# Shaping a helical minibinder against ThiS

A proline just before the C-terminal tail is the most distinctive residue of this site on the thiamine biosynthesis protein ThiS from Luteipulveratus. Its ring lies beside nonpolar strand residues and exposed loop backbone. All structures and outcomes described here are computed predictions, and none has been measured.

Target sequence: MTATILVNGEPARHRPGLTVTELLESRGLQSMSVAVALNGAVVHREEWAGTVVPSGGEVEILTPMQGG

Starting 90-residue minibinder: SLEEYIEEYFRELREILRSRENWEEEVRRALRRYGLPSSSFFQALDRIIATSENPREAFLRYLRRARRILRESLRDSSFRAAAERLEAAR

The two are predicted to dock like this:
Amino acid sequence: MTATILVNGEPARHRPGLTVTELLESRGLQSMSVAVALNGAVVHREEWAGTVVPSGGEVEILTPMQGG
Amino acid sequence: SLEEYIEEYFRELREILRSRENWEEEVRRALRRYGLPSSSFFQALDRIIATSENPREAFLRYLRRARRILRESLRDSSFRAAAERLEAAR
Repeated sequence: MTATILVNGEPARHRPGLTVTELLESRGLQSMSVAVALNGAVVHREEWAGTVVPSGGEVEILTPMQGG
Repeated sequence: SLEEYIEEYFRELREILRSRENWEEEVRRALRRYGLPSSSFFQALDRIIATSENPREAFLRYLRRARRILRESLRDSSFRAAAERLEAAR
């Protein structure tokens, strides 16, 4: 059974030990100032590298940037 | 202030969703008028309309989460600076 998470409401592939930093890197967002929440709780930037996304976790990523 | 701008933005969106029959068009106009920025809201709206049995209610729930996340993330100085820089670039 493949483990999944939700990112912005859409199913995404998951692996044990996945950090918020790694999730952002896989989406090309690691260098951007984005807002991140895991299961309803904000994960501040200094916490990204140390925060593991659990199987079945719900991640919200909000960007303040326009497509410019 | 940025906080006041954000609150007015979410207040208008919630009012549209609670009271307007043609809420989708009205929401898109509000998203463009306020200029606060994130393609995230347009993308969330598109996804919710495509996937939800009750899009109005689903977008209201999304907005409640989004407002909280944005407000709490302003404590993060890098996120706040990014939001302020976007505003200043107008």

Each round makes three replacements in the working design, the best so far, and is compared with it. Replacement positions always belong to the binder.

## Round 1: Y to W at position 62, R to A at 68, R to H at 75

Predicted affinity is about the same, and the working design stays. On binder helix 4, W62 hydrogen-bonds to target E60 and packs against target L62, both of which tyrosine only grazes. A68 loses the bond to the target's G40 backbone, and H75 loosens on target H44 as binder E72 engages it. Gains and losses may cancel.

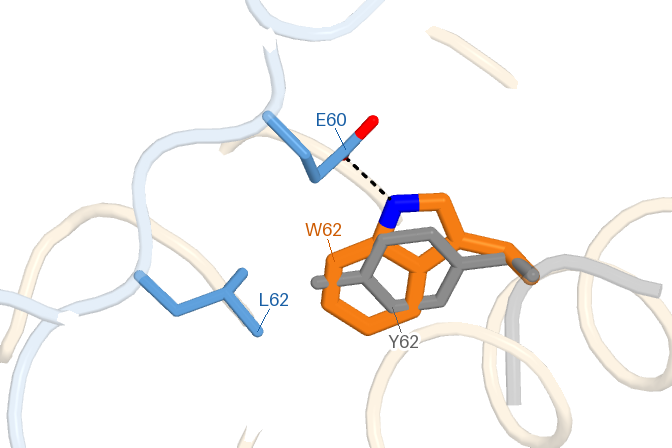
Y to W at position 62, with the old side chain gray, the new one orange, and target E60 and L62 blue. Dashes in these pictures mark polar contacts in a single prediction; some don't hold up in repeat predictions, and the text doesn't count them.

## Round 2: S to T at position 19, S to A at 38, R to E at 75

This set is computed to be neutral and is not kept. Alanine, lacking a hydroxyl, trades the hydrogen bonds between position 38 on helix 3 and target T63 for faint contact with the tail. E75 only skims target H44, and position 19 on helix 1 stays outside the interface.

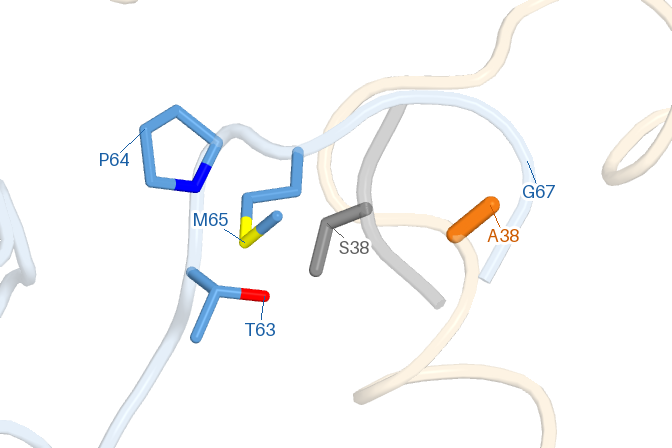
S to A at position 38, with target T63, P64, M65 and G67.

## Round 3: S to H at position 38, R to A at 47, R to V at 65

Predicted affinity falls sharply. H38 rests against target T63 without serine's hydrogen bonds. On helix 3, A47 loses arginine's bond to the target's N8 backbone, while V65 on helix 4 cannot keep the salt bridge to target E60. Binder S40 also releases the target's T63 backbone. The combined polar losses probably account for the decline.

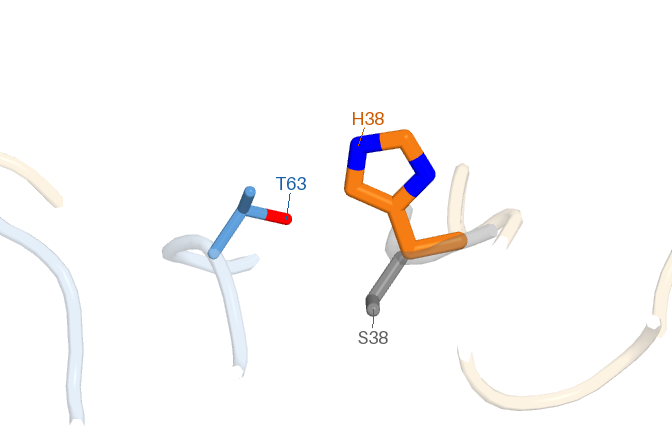
S to H at position 38 beside target T63, with the old binder overlaid on the new pose.

## Round 4: S to L at position 38, R to L at 47, S to I at 73

The variant is expected to be a much weaker binder. The original S38 and R47 hydrogen-bond to target T63 and N8, and S73 on helix 4 sits against target A35. Nonpolar side chains may remove bonds or crowd the site, but the variant cannot be placed reliably, so its contacts are unknown.

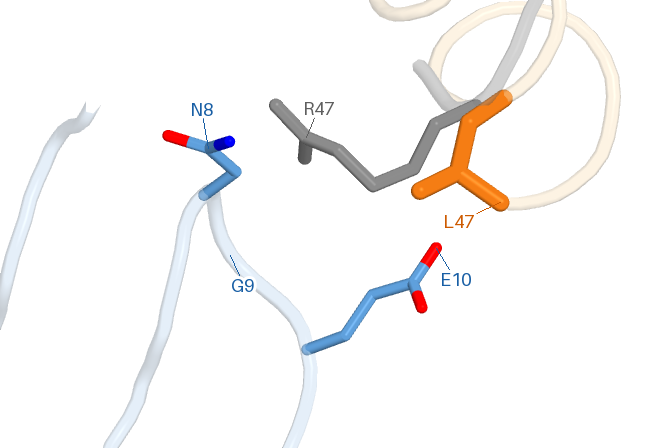
R to L at position 47, overlaid on the earlier pose near target N8, G9 and E10.

## Round 5: R to Y at position 47, Y to W at 62, L to M at 86

These replacements are predicted to weaken binding. Y47 lies across target G9, E10 and P11 but loses the N8 backbone bond. W62 packs against target N8 and L62, and M86 on helix 5 reaches target P64 as well as M65. The added packing apparently fails to offset the losses, which include binder S40's bond to the target's T63 backbone.

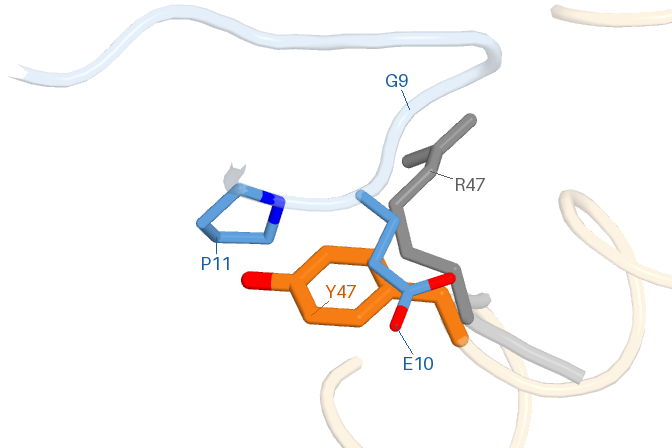
R to Y at position 47 near target G9, E10 and P11, with the old binder overlaid.

## Round 6: P to G at position 37, S to G at 39, L to I at 86

Predicted affinity rises, and this becomes the working design. In the loop before helix 3, proline only brushes target M65, whereas G37 forms a backbone-to-backbone hydrogen bond with target P64. Glycine offers flexibility and the amide hydrogen that proline lacks, a plausible benefit, although no replacement is tested alone. G39 shifts its light contact from target T63 to the tail, and I86 gives up leucine's packing against target M65.

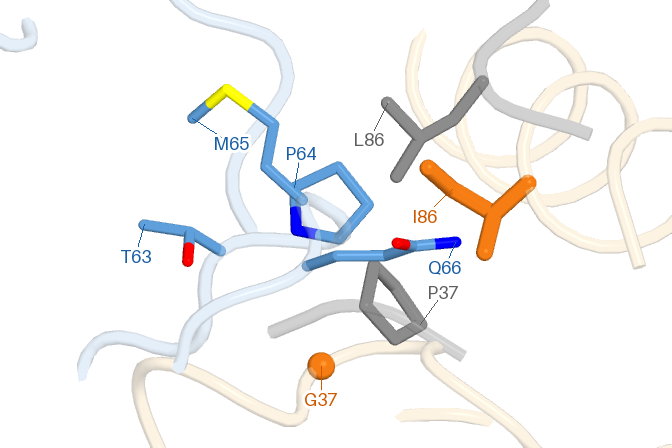
P to G at position 37 and L to I at 86 near target T63 to Q66, with the old binder overlaid.

## Round 7: G to L at position 35, S to W at 40, S to Q at 78

The combination is computed to be strongly unfavorable. W40 on helix 3 spreads over target N8, I61, L62 and T63 but forfeits serine's hydrogen bonds to T63. Loop residue L35 gains a backbone bond with target Q66, and Q78 on helix 5 exchanges a bond to target S33 for one to R45. Bulk seems a poor substitute for serine's polar fit.

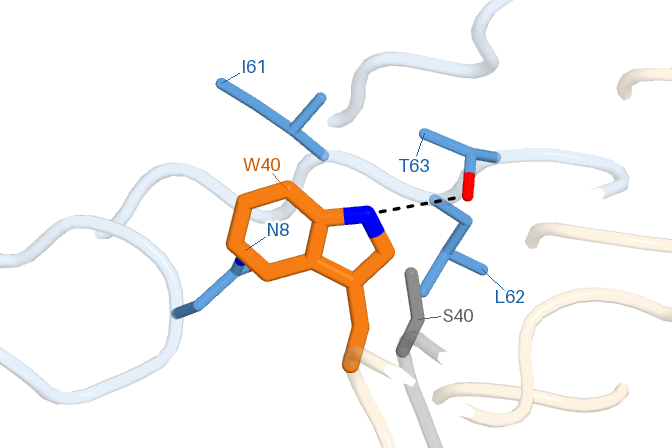
S to W at position 40, with target N8, I61, L62 and T63.

## Round 8: L to E at position 36, E to D at 72, F to Q at 79

A large fall in predicted affinity follows. Loop residue L36 and F79 on helix 5 both cover target P64, with F79 also spanning target V34 and A35. Their polar successors abandon this packing, the binder shifts, and its G37 loses the P64 bond. D72 retains contact with target V42, so uncovering the nonpolar patch is the likelier cause.

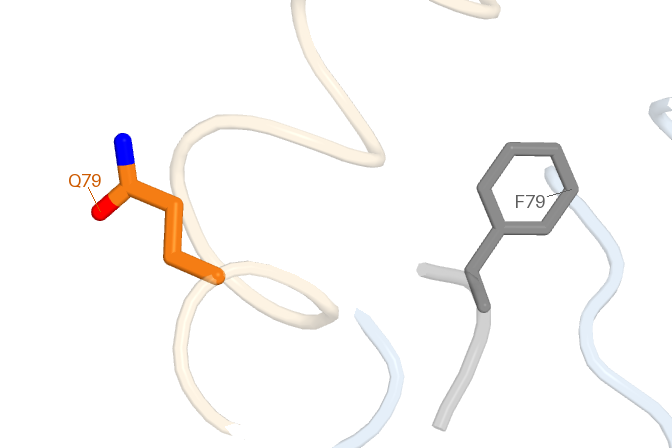
F to Q at position 79, with the old binder overlaid and no target residue near enough to draw.

## Round 9: G to T at position 39, S to M at 73, D to H at 76

Binding is predicted to weaken greatly. G39 and S73 make only glancing contacts, while loop residue D76 hydrogen-bonds to target H44. All three replacements add bulk and may crowd the interface, but no dependable arrangement of the complex emerges to confirm this.

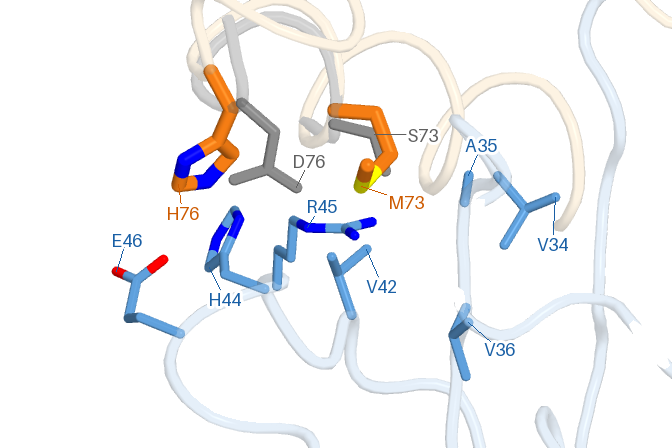
D to H at position 76 and S to M at 73, overlaid on the earlier pose near target A35, V42, H44 and R45.

## Round 10: R to N at position 65, A to K at 83, I to A at 86

This variant is expected to bind far more weakly. The three positions lose faint contacts with target E60, P64 and the tail, which alone explain little. However, the binder also shifts, breaking the bonds from its G37 and S40 to target P64 and T63, so the cost may be indirect.

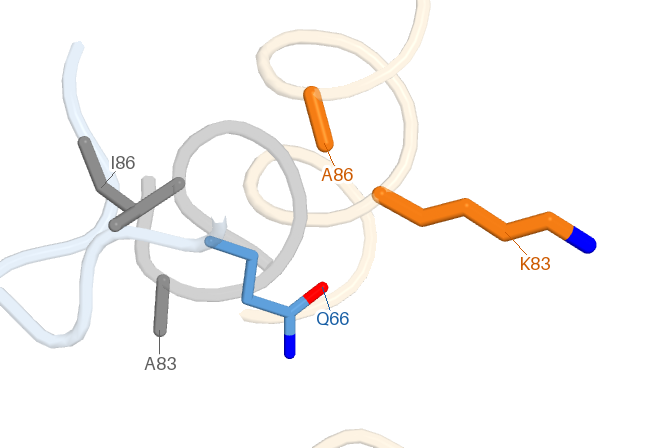
I to A at position 86 and A to K at 83 near target Q66, with the old binder overlaid.

## Round 11: R to N at position 68, R to S at 75, F to Y at 79

Predicted affinity falls. The shorter N68 and S75 lose the arginines' hydrogen bonds to target G40 and H44. Y79 preserves the aromatic packing and adds target S33. Since replacing both arginines is tolerated in round 1, albeit alongside W62, a cost from tyrosine's hydroxyl also remains possible.

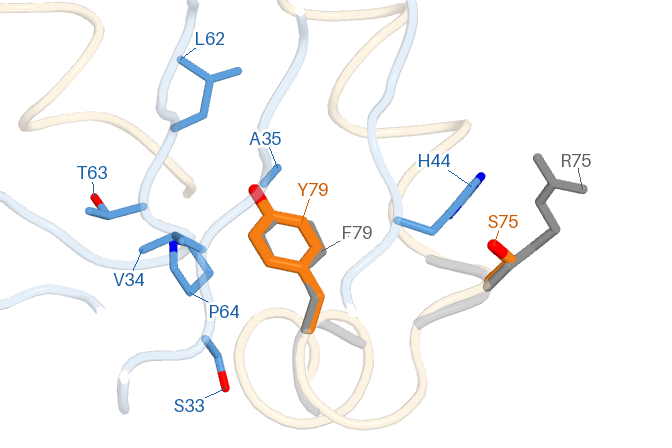
F to Y at position 79 and R to S at 75, with target S33, V34, A35, H44 and P64.

## Round 12: S to G at position 40, I to F at 69, I to R at 86

These changes are computed to be highly unfavorable. Glycine removes the hydroxyl available to target T63. I69 on helix 4 nestles among target A37, V42, E60 and L62, where phenylalanine may be too large, and R86 introduces charge near the tail. The variant's placement is too uncertain to assign new contacts.

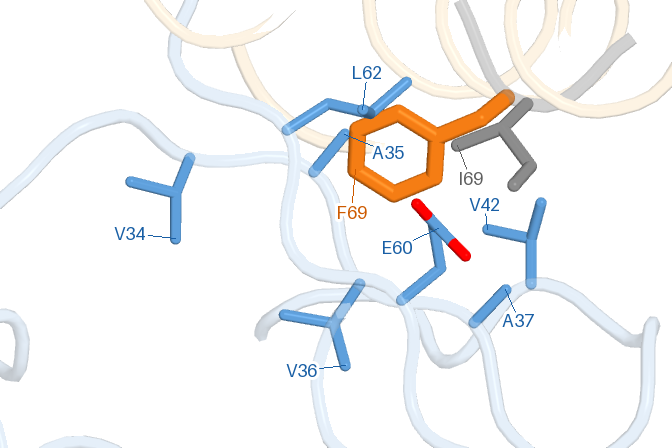
I to F at position 69, overlaid on the earlier pose near target A37, V42, E60 and L62.

## Round 13: V to A at position 27, F to L at 42, R to D at 64

The result is expected to be a stronger binder and becomes the working design. L42 on helix 3 just reaches target G67 and G68, where phenylalanine has no lasting contact. Positions 27 and 64, on helices 2 and 4, stay off the target. The contacts do not explain the gain.

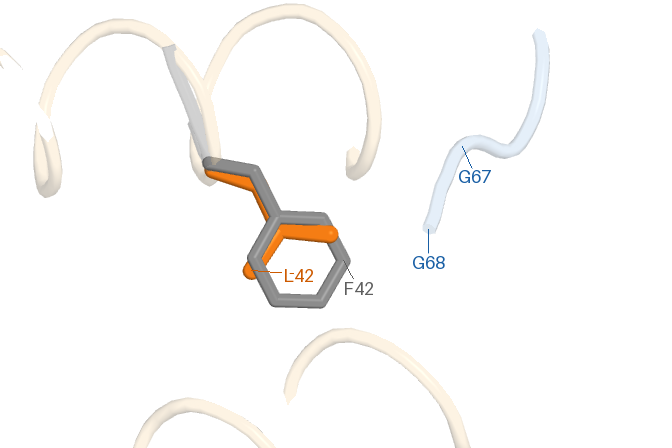
F to L at position 42, with target G67 and G68.

## Round 14: L to A at position 17, L to P at 36, E to A at 87

Together these are predicted to weaken binding. P36 loses leucine's packing against target P64, and neighbouring G37 and S38 lose their bonds to the target backbone at P64 and G67. Proline's rigidity may distort the loop. Positions 17 and 87 have no steady target contact before or after.

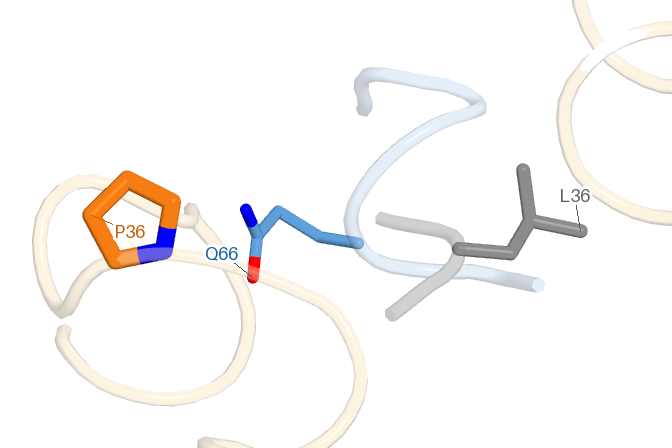
L to P at position 36 near target Q66, with the old binder overlaid.

## Round 15: R to E at position 75, A to S at 82, R to Q at 90

Predicted affinity hardly moves, so the working design stands. E75 adds a hydrogen bond to target H44, and S82 on helix 5 adds one to target S33, both retaining their packing. Terminal Q90 grazes target Q66. The new bonds may merely replace bonds to water.

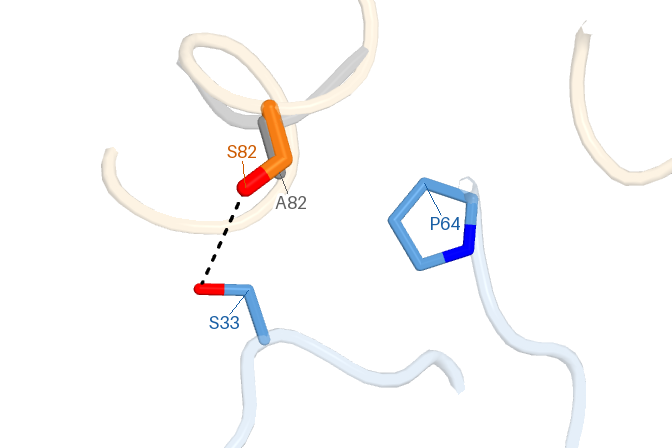
A to S at position 82, with target S33 and P64.

## Round 16: L to I at position 36, I to A at 49, R to A at 85

The set is computed to be unfavorable. Isoleucine branches closer to the backbone than leucine and only skims target P64, suggesting that shape matters at position 36. Positions 49 and 85 do not engage the target, though trimming them could affect the binder's fold.

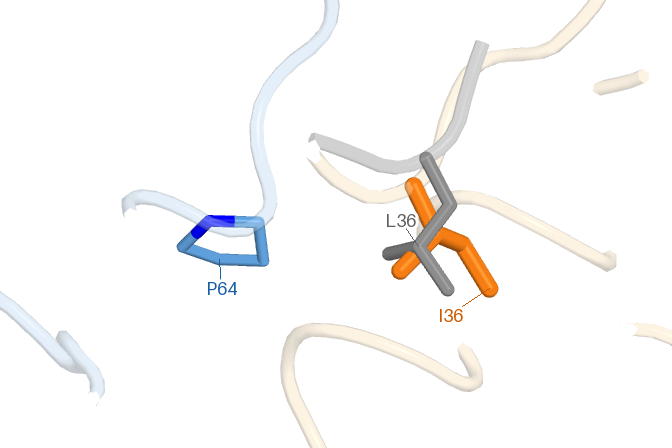
L to I at position 36, with target P64.

## Round 17: G to S at position 39, R to E at 61, I to R at 86

Predicted affinity drops steeply. R86 loses isoleucine's packing against target Q66, S39 remains in light contact with the tail, and E61 on helix 4 stays clear of the target. Binder G37, S38 and S40 all lose bonds to the target backbone, perhaps because this segment needs glycine's freedom at 39 or nonpolar support from 86.

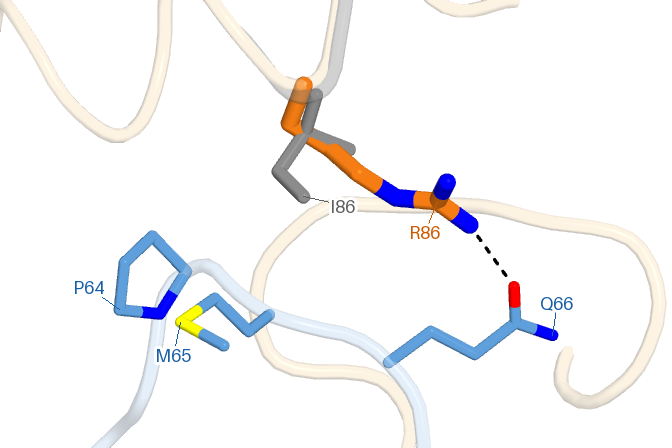
I to R at position 86, with target P64, M65 and Q66.

## Round 18: Y to L at position 62, A to V at 66, R to Y at 68

A much weaker binder is expected. On helix 4, Y68 loses the bond to target G40, position 62 withdraws from the target, and V66, like alanine, scarcely meets target L62. Binder G37 and S40 also lose their bonds to the target backbone, suggesting that the disturbance spreads across the interface.

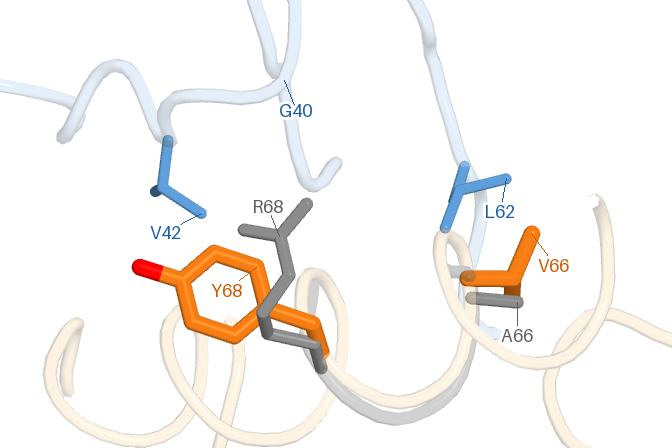
R to Y at position 68 and A to V at 66, with target G40, V42 and L62.

## Round 19: Y to N at position 62, E to P at 72, A to S at 82

The replacements are predicted to weaken binding severely, and the new contacts cannot be modelled reliably. Proline may disrupt helix 4 where E72 rests against target V42, while N62 removes a ring near target E60 and L62. S82, tolerated in round 15, is a less likely cause.

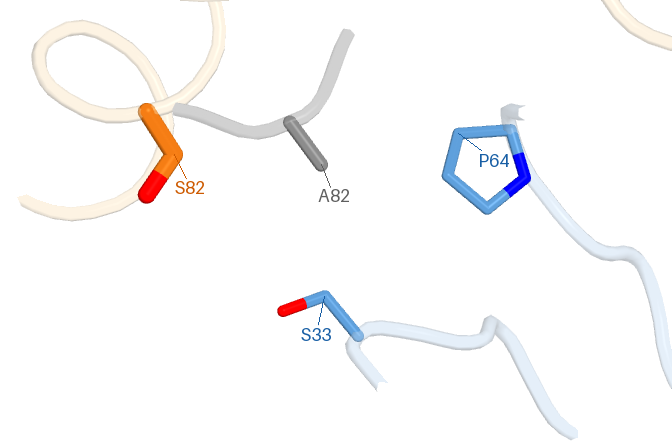
A to S at position 82, overlaid on the earlier pose near target S33 and P64.

## The final design and what the target favors

The best design comes from round 13 and carries A27, G37, G39, L42, D64 and I86. It is expected to be a much stronger binder than the start, and its interface is predicted with confidence.

Final sequence: SLEEYIEEYFRELREILRSRENWEEEARRALRRYGLGSGSFLQALDRIIATSENPREAFLRYLDRARRILRESLRDSSFRAAAERIEAAR

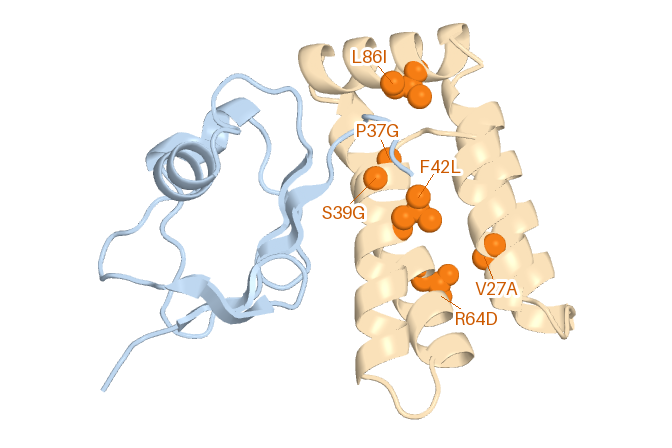
The final complex, with the target pale blue, the binder pale orange, and side chains that differ from the start as orange spheres.

The predictions favor a binder that hydrogen-bonds along the target's C-terminal backbone through small residues: G37 to target P64, S40 to target T63 and S38 to target G67, with flexible G39 between them. They also favor closely fitted nonpolar packing, with binder L36, F79 and A82 around target P64, F41 against target L62, I69 among target A37, V42, E60 and L62, and I86 against target Q66. Long, polar R47 and R68 reach the target backbone at N8 and G40. Position 75 appears more tolerant, and 82 accepts serine.

Because replacements come in groups, these preferences are inferences. The predictions argue against bulk at 40, 69 or 73, polar residues at 36 or 79, isoleucine at 36, arginine at 86, and proline at 36 or within helix 4. Extra packing does not appear to repay the loss of hydrogen bonds to the target backbone at T63 and P64.